Scientist: How does a nanobody grip a helical surface where hydrophobic side chains lie among charges of both signs? That is the problem posed by this SirB1 N-terminal domain-containing protein from Planctomycetota.

Target: MSVPSHTPQPMHCRLEAYEFLADQLANIDCTQNLLRAAIAVSMHELEEVRIAAIERDLMELTNKIAARLNSSHHRAIIAHAHEVLFTEERFKGCRHDYYNPKHSYIPYVIKTRRGLPNTLSIVYKYILEQLGLQVDGIGVPGHFIVQVTVSEMENAPPSVQLIDPFFSGRMMTGNEVTRRAHKMTGQLFDPSDIFQPVTHHQWLRRIILNLIKSFDQRGRTEDFNAMHEMLNLVDAH

Starting nanobody: EVQLVESGGGVVQPGGSLRLSCVASRIIVPLDLMAWYRQTPGNQRDWLATIRVSGRTRYADSVKGRFTVSRDNAKNTVYLQMNSLRPEDTALYYCRDLDDDYWGQGTLVTVSS

A model of the two together, with the target as the first chain:
């Protein structure tokens, strides 16, 4: 018996995925644990996920970007990162078959260079943070983007650049973000409600909520129930 | 910003029925995937049911056959009809928007003799 008798067992989730997710939640504030938690969600359906290989693939992308750097200026780092990630490697949002659950699975996003806003944003955050930038998620209603903290001068306050990894790293203004939220949801928003960074808990919840909707739409009832179990686990922490 | 407000909680005897409401405000179009949750003392919140804007429903096994979720999109309201209530149904009941993760503040249901 591979499961401890005192640990609750999920009814619908694969036990390995559920336990690995629980392990990551203890330190979820770290970006590595956010990445691994997102991978854990995919392990519900994917049986042979190799965490170290995924992390090595991300490091290889990071090293490719780092090899081009001849400046420590934050905007120069962003420009090189975008050229590698969005022009050469061709990461972009998956508009074809948008509700396919696989676009929420980090292993498939890395392999196919296609994903949803929240998963592409995790990949973006992981890589750019290894290059020394601060990246935070922005939970736009109906969408997801990032902000990158940019230090222009050593003694000046930093600024932020809003960036949309789903649209190949498009630079965004606050007005454009608000307009996108309205277009995606049909609702009106106060801009001040949109631009607060999300926690890693909130980010992970958005991935799971997308999967819940995807599995419901596709009539995959066992997977729908499994995602509710994972959501409950995240909500408890 | 979207606001969700639950109502209809109260004290009811075992075997009784109660109907909860969740009104969404500050919206222009009806919210799509809505859910009911409950929280018993000392425990985490548990999913009970979902309903789509189309009216399609799904239920947790623990409440299937006893609870019914429905909605009135013209009133931006989702309902939870609870029948054959038991003392273990005593909880704080919440509605939740599963598209963008908004919660209501909850309404208390007490089932006691």
């Amino acid at each position: 018996m591979s499961v401890p008798s005192h640990t609750p067992q999920p009814m619908h989730c694969r036990l390995e995925a559920y336990e690995f997710l629980a392990d990551q939640l203890a330190n979820i504030d770290c970006t590595q644990n956010l990445l691994r938690a997102a991978i854990a969600v995919s392990m519900h359906e994917l049986e042979e996920v190799r965490i170290a290989a995924i992390e090595r693939d991300l490091m290889e992308l990071t090293n490719k970007i780092a090899a081009r750097l001849n400046s420590s200026h934050h905007r120069a780092i962003i420009a090189h990162a975008h050229e590698v990630l969005f022009t050469e490697e061709r990461f972009k949002g998956c508009r074809h078959d948008y509700y396919n659950p696989k676009h929420s699975y980090i292993p498939y996003v890395i392999k196919t260079r296609r994903g949803l806003p929240n998963t592409l944003s995790i990949v973006y955050k992981y890589i750019l943070e290894q290059l020394g930038l601060q990246v935070d998620g922005i939970g736009v209603p109906g969408h997801f983007i990032v902000q990158v903290t940019v230090s222009e001068m050593e003694n000046a306050p930093p600024s932020v650049q809003l960036i949309d990894p789903f649209f190949s790293g498009r630079m965004m203004t606050g007005n454009e973000v608000t307009r996108r939220a309205h277009k995606m949801t049909g609702q009106l928003f106060d801009p001040s409600d949109i631009f607060q960074p999300v926690t890693h808990h909130q980010w992970l919840r958005r991935i799971i909520l997308n999967l819940i909707k995807s599995f419901d739409q596709r009539g995959r009832t066992e997977d729908f129930n499994a995602m509710h179990e994972m959501l409950n686990l995240v909500d408890a922490h | 910003e979207v606001q969700l407000v639950e109502s209809g909680g109260g004290v009811v005897q075992p075997g009784g029925s109660l109907r909860l409401s969740c009104v969404a405000s500050r919206i222009i179009v009806p919210l799509d995937l809505m859910a009911w949750y409950r929280q018993t003392p000392g425990n985490q919140r548990d999913w009970l049911a979902t309903i789509r804007v189309s009216g399609r429903t799904r239920y947790a096994d623990s409440v299937k056959g006893r609870f019914t979720v429905s909605r009135d999109n013209a009133k931006n309201t989702v309902y939870l009809q609870m029948n054959s209530l038991r003392p273990e149904d005593t909880a704080l009941y919440y509605c939740r928007d599963l598209d963008d993760d908004y919660w209501g503040q909850g309404t208390l249901v007490t089932v006691s003799s």

Colleague: Every structure and outcome here is a computational prediction, with no assay behind it. Numbering is sequential along each chain, so residues above 113 always belong to the target. Mutations are in the binder, and each variant is compared with the template, the best design so far.

Scientist: What does D32Q/R96K do?

Colleague: Predicted affinity falls sharply. In the template, CDR1's Asp32 forms a salt bridge with target Lys213, while CDR3's Arg96 pairs with Asp235 and touches Leu231. Glutamine drops a charge and lysine shortens the reach, but without a reliable pose neither can be singled out.

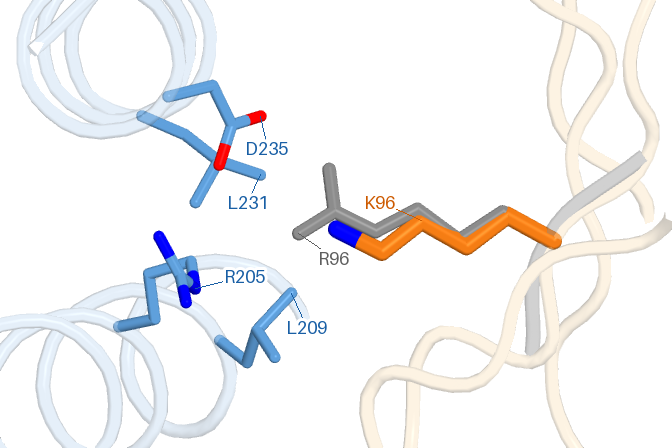
R96K on the template's pose near target Arg205, Leu231 and Asp235, with the old side chain gray, the new orange and target residues blue. The close-ups each come from a single predicted structure, whose polar contacts are dashed; only those that persist from model to model count as bonds in the text.

Scientist: And I28T/L33M, both in CDR1?

Colleague: This is expected to be a stronger binder, and becomes the template. Ile28 lies against target Gln187 and Leu188, whereas the polar Thr28 hydrogen-bonds to Gly186's backbone. Met33 keeps leucine's contact with Lys213 and also reaches Asp216. Either change could be responsible.

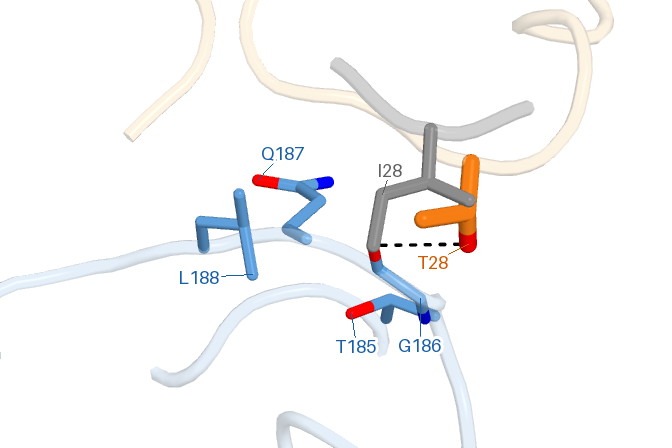
I28T beside target Gly186, Gln187 and Leu188.

Scientist: What about M33F/R58Y?

Colleague: Predicted affinity rises, and both mutations carry forward. Phe33 adds target Ile212 to methionine's contacts. In CDR2, Tyr58 trades arginine's salt bridge with Asp216 for a hydrogen bond, and rests against Thr221 and Phe224. The pose shifts, and binder Thr50 and Tyr59 gain hydrogen bonds to His228 and Asn225. Rings plausibly suit this partly hydrophobic patch.

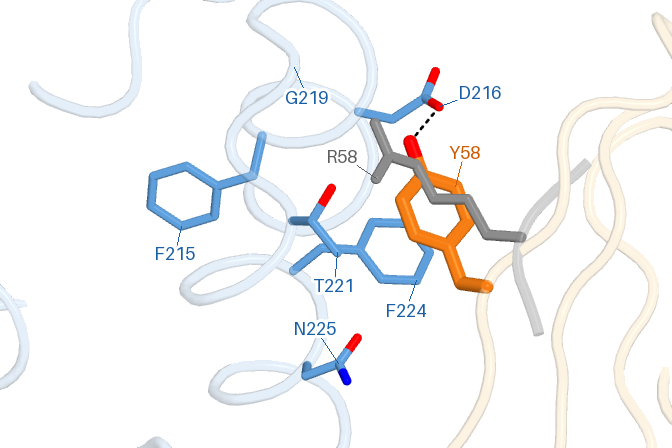
R58Y among target Asp216, Thr221 and Phe224.

Scientist: How does R56P/Y59E fare in CDR2?

Colleague: The calculation strongly disfavors it. Pro56 loses arginine's salt bridge to target Asp216, and Glu59 only grazes Asn225, which Tyr59 holds through its backbone. Proline may also constrain the loop.

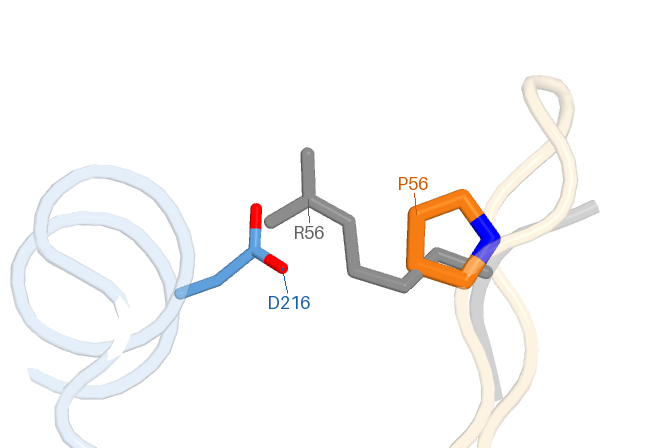
R56P near target Asp216.

Scientist: And R96G/L98I in CDR3?

Colleague: It is expected to be a much weaker binder, with no dependable pose. Glycine cannot replace Arg96's bridge to target Asp235. Leu98 now touches His228 and bonds to Arg205 through its backbone, an arrangement that isoleucine's earlier branching might disturb.

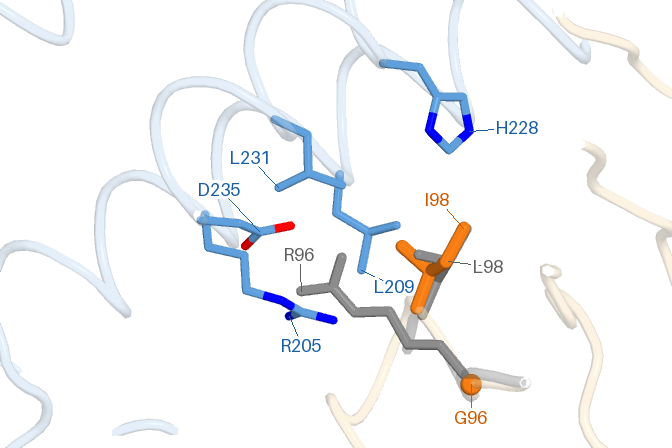
R96G/L98I on the template's pose near target Arg205, His228 and Asp235.

Scientist: What happens with L98E/D100Q?

Colleague: Predicted affinity is about unchanged, so the template stays. Glu98 hydrogen-bonds to target His228, but Thr50's bond to that histidine and Leu98's to Arg205 disappear, perhaps an even trade. Neither residue at 100 makes a lasting contact.

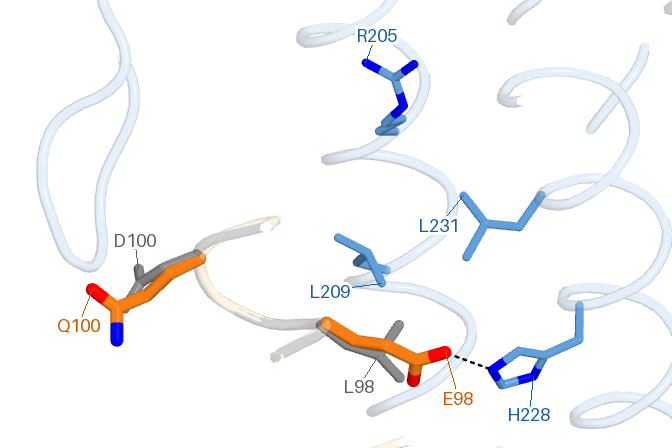
L98E/D100Q near target Arg205 and His228.

Scientist: And R56Y/L98N?

Colleague: Predicted affinity drops steeply, and the nanobody sits differently. Tyr56 finds no stable partner in place of target Asp216, while Asn98 leaves Arg205 and His228 and merely brushes Pro157. Losing the salt bridge may contribute.

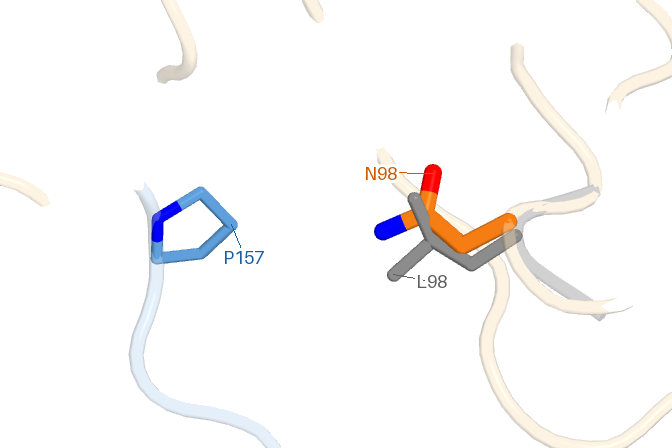
L98N near target Pro157, with the template laid onto the new pose.

Scientist: What about T50L/D100V?

Colleague: It is heavily disfavored by the calculation and yields no trustworthy pose. CDR2's Thr50 touches target Phe224 and hydrogen-bonds to His228, while leucine is bulkier and has no hydroxyl. Asp100 has no steady partner, so suspicion falls on position 50, though that is inference.

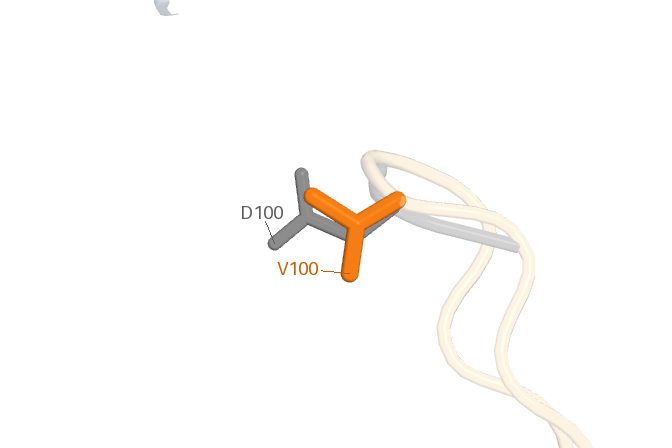
D100V on the template's pose, with no target residue close enough to draw.

Scientist: How does F33Y/L98T compare?

Colleague: This should be a far weaker binder. Tyr33 gains a hydrogen bond to target Asp216 but loses Ile212, and Thr98 moves from Arg205 and His228 to Leu209. The pose shifts, breaking Thr50's bond to His228. The new hydrogen bond apparently cannot cover those losses.

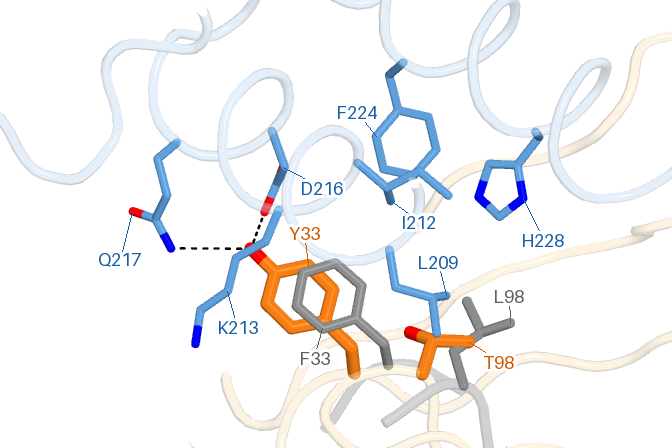
F33Y/L98T near target Leu209, Ile212, Asp216 and His228.

Scientist: And F33N/T50Q?

Colleague: Predicted affinity falls a long way, and no pose is convincing. Asparagine lacks the broad face that Phe33 presents to target Ile212 and Lys213. Glutamine may be too long to copy Thr50's bond to His228.

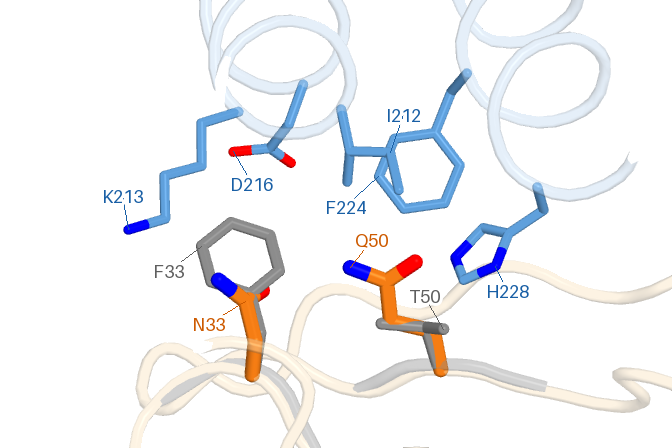
F33N/T50Q on the template's pose near target Ile212, Lys213 and His228.

Scientist: What does R56K/Y58K give?

Colleague: An expected weaker binder. Both lysines form salt bridges with target Asp216, yet Lys58 lacks tyrosine's contact with Thr221. The pose shifts, and binder Thr50 loses Phe224 and His228. Extra charge pairing seems a poor substitute for that fit.

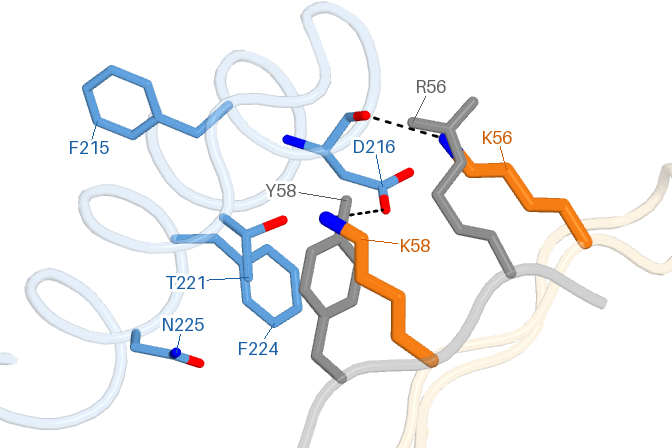
R56K/Y58K near target Asp216, Thr221 and Phe224.

Scientist: And D99N/D101Q in CDR3?

Colleague: The calculation disfavors it by a wide margin and gives no reliable pose. Asp99 pairs with target Lys213, and Asp101 with Arg205. Amides can still hydrogen-bond, but the missing negative charge probably matters.

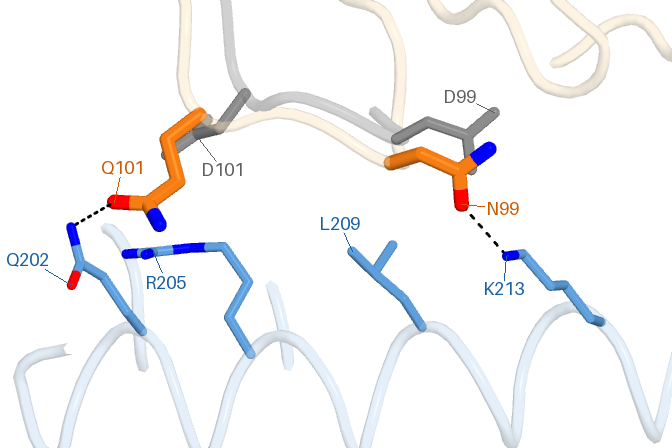
D99N/D101Q on view near target Arg205 and Lys213.

Scientist: What about D99W/D101W?

Colleague: Predicted affinity falls steeply, again without a credible pose. Tryptophan can stack against cations, but here that does not appear to replace the salt bridges to target Lys213 and Arg205. Its bulk may also be hard to accommodate.

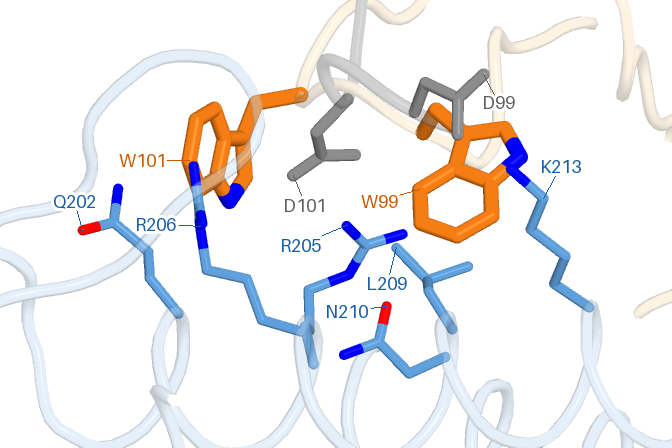
D99W/D101W near target Arg205, Leu209 and Lys213.

Scientist: How about Y58H/L98I?

Colleague: It is expected to bind much more weakly. His58 keeps the hydrogen bond to target Asp216 and the contact with Phe224, but the smaller ring misses Thr221. Ile98 swaps Arg205 and His228 for Leu209, and binder Tyr59 loses its bond to Asn225. Either mutation could be costly.

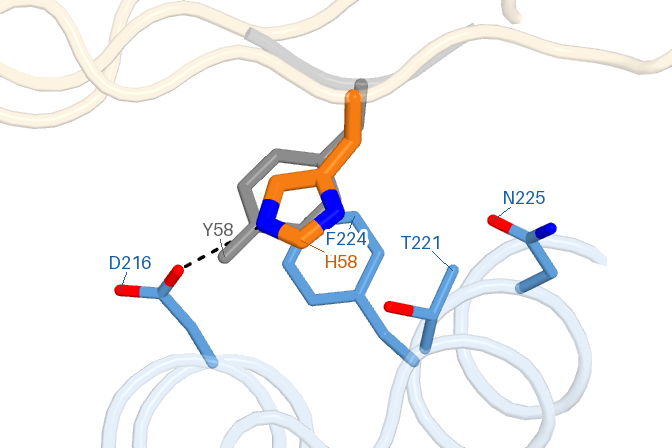
Y58H near target Asp216, Thr221 and Phe224.

Scientist: And R96M/D97Q?

Colleague: The calculation strongly disfavors it, leaving the pose uncertain. Methionine removes Arg96's possible repulsion with target Arg205, but also its bridge to Asp235. Asp97 only skims Arg205, so the bridge is the likelier loss, although the aspartate could help shape CDR3.

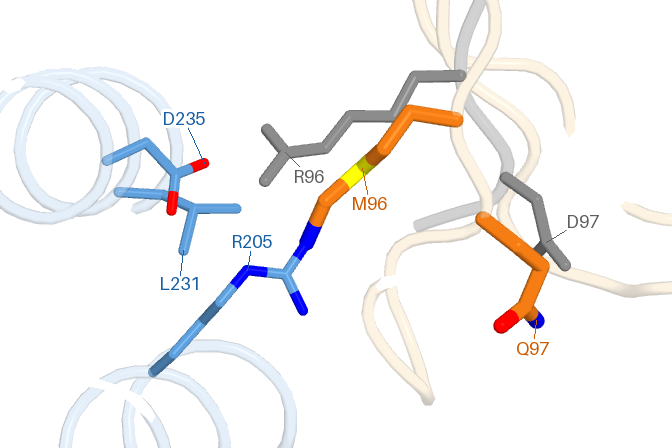
R96M/D97Q near target Arg205, Leu231 and Asp235.

Scientist: What comes of Y58F/D99E?

Colleague: A large fall in predicted affinity. Phe58 still touches target Asp216 and Phe224, but loses the hydrogen bond to Asp216 and the contact with Thr221. Binder Tyr59 also lets go of Asn225. Glu99 retains the bridge to Lys213, which points toward the missing hydroxyl without isolating it.

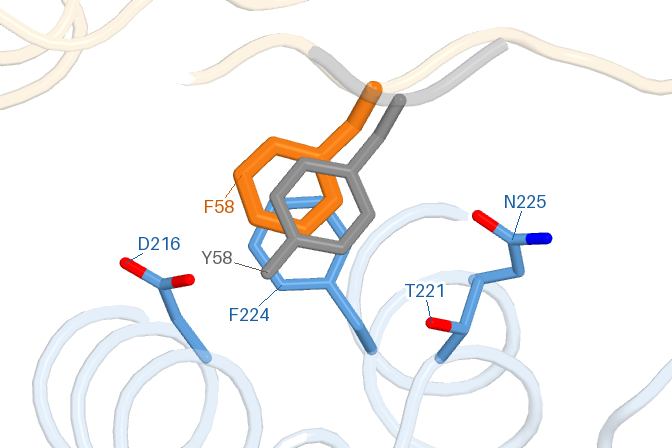
Y58F near target Asp216, Thr221 and Phe224.

Scientist: And D32E/F33L?

Colleague: This is expected to be a weaker binder. Position 32 has no persistent contact in either the current template or the variant. Leu33 keeps target Ile212 and Lys213 but falls short of Asp216, suggesting that the ring covers this surface better.

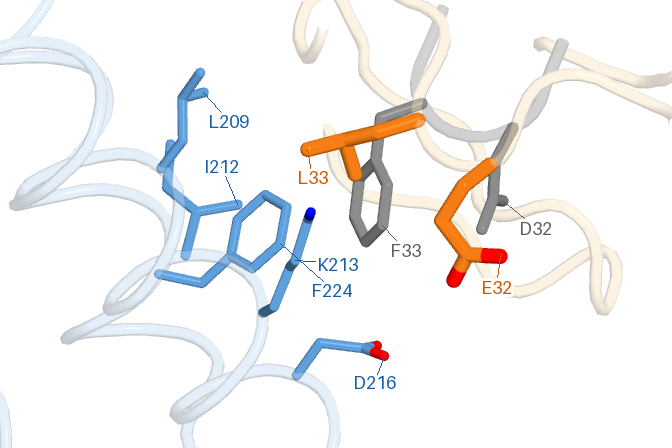
D32E/F33L near target Ile212, Lys213 and Asp216.

Scientist: Which design comes out best overall?

Colleague: The one carrying I28T/L33F/R58Y relative to the start. It has a confidently modelled interface and is expected to be a far stronger binder.

Final nanobody: EVQLVESGGGVVQPGGSLRLSCVASRITVPLDFMAWYRQTPGNQRDWLATIRVSGRTYYADSVKGRFTVSRDNAKNTVYLQMNSLRPEDTALYYCRDLDDDYWGQGTLVTVSS

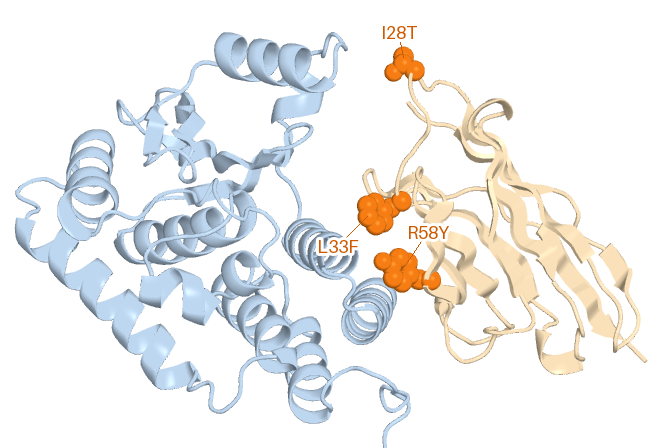
The final complex, with the target pale blue, the binder pale orange and side chains that differ from the start as orange spheres.

Scientist: So what does this target want from a binder?

Colleague: The predictions favor close aromatic packing flanked by matched charges, though paired mutations leave individual contributions uncertain. On the binder, that means phenylalanine at 33 against target Ile212 and Lys213, and a ring with a hydroxyl at 58 for Asp216, Thr221 and Phe224. Trp47 and the small, polar Thr50 cover Phe224 and His228, while Thr28 offers a hydrogen bond to Gln187 in the final model.

The favored charges are arginines at 52 and 56 facing Asp216, arginine at 96 facing Asp235, and aspartates at 99 and 101 facing Lys213 and Arg205. Position 98 does best when it reaches His228, as leucine and glutamate do. The predictions argue against neutralizing those salt bridges, enlarging Thr50, or replacing the rings at 33 and 58, even with close relatives.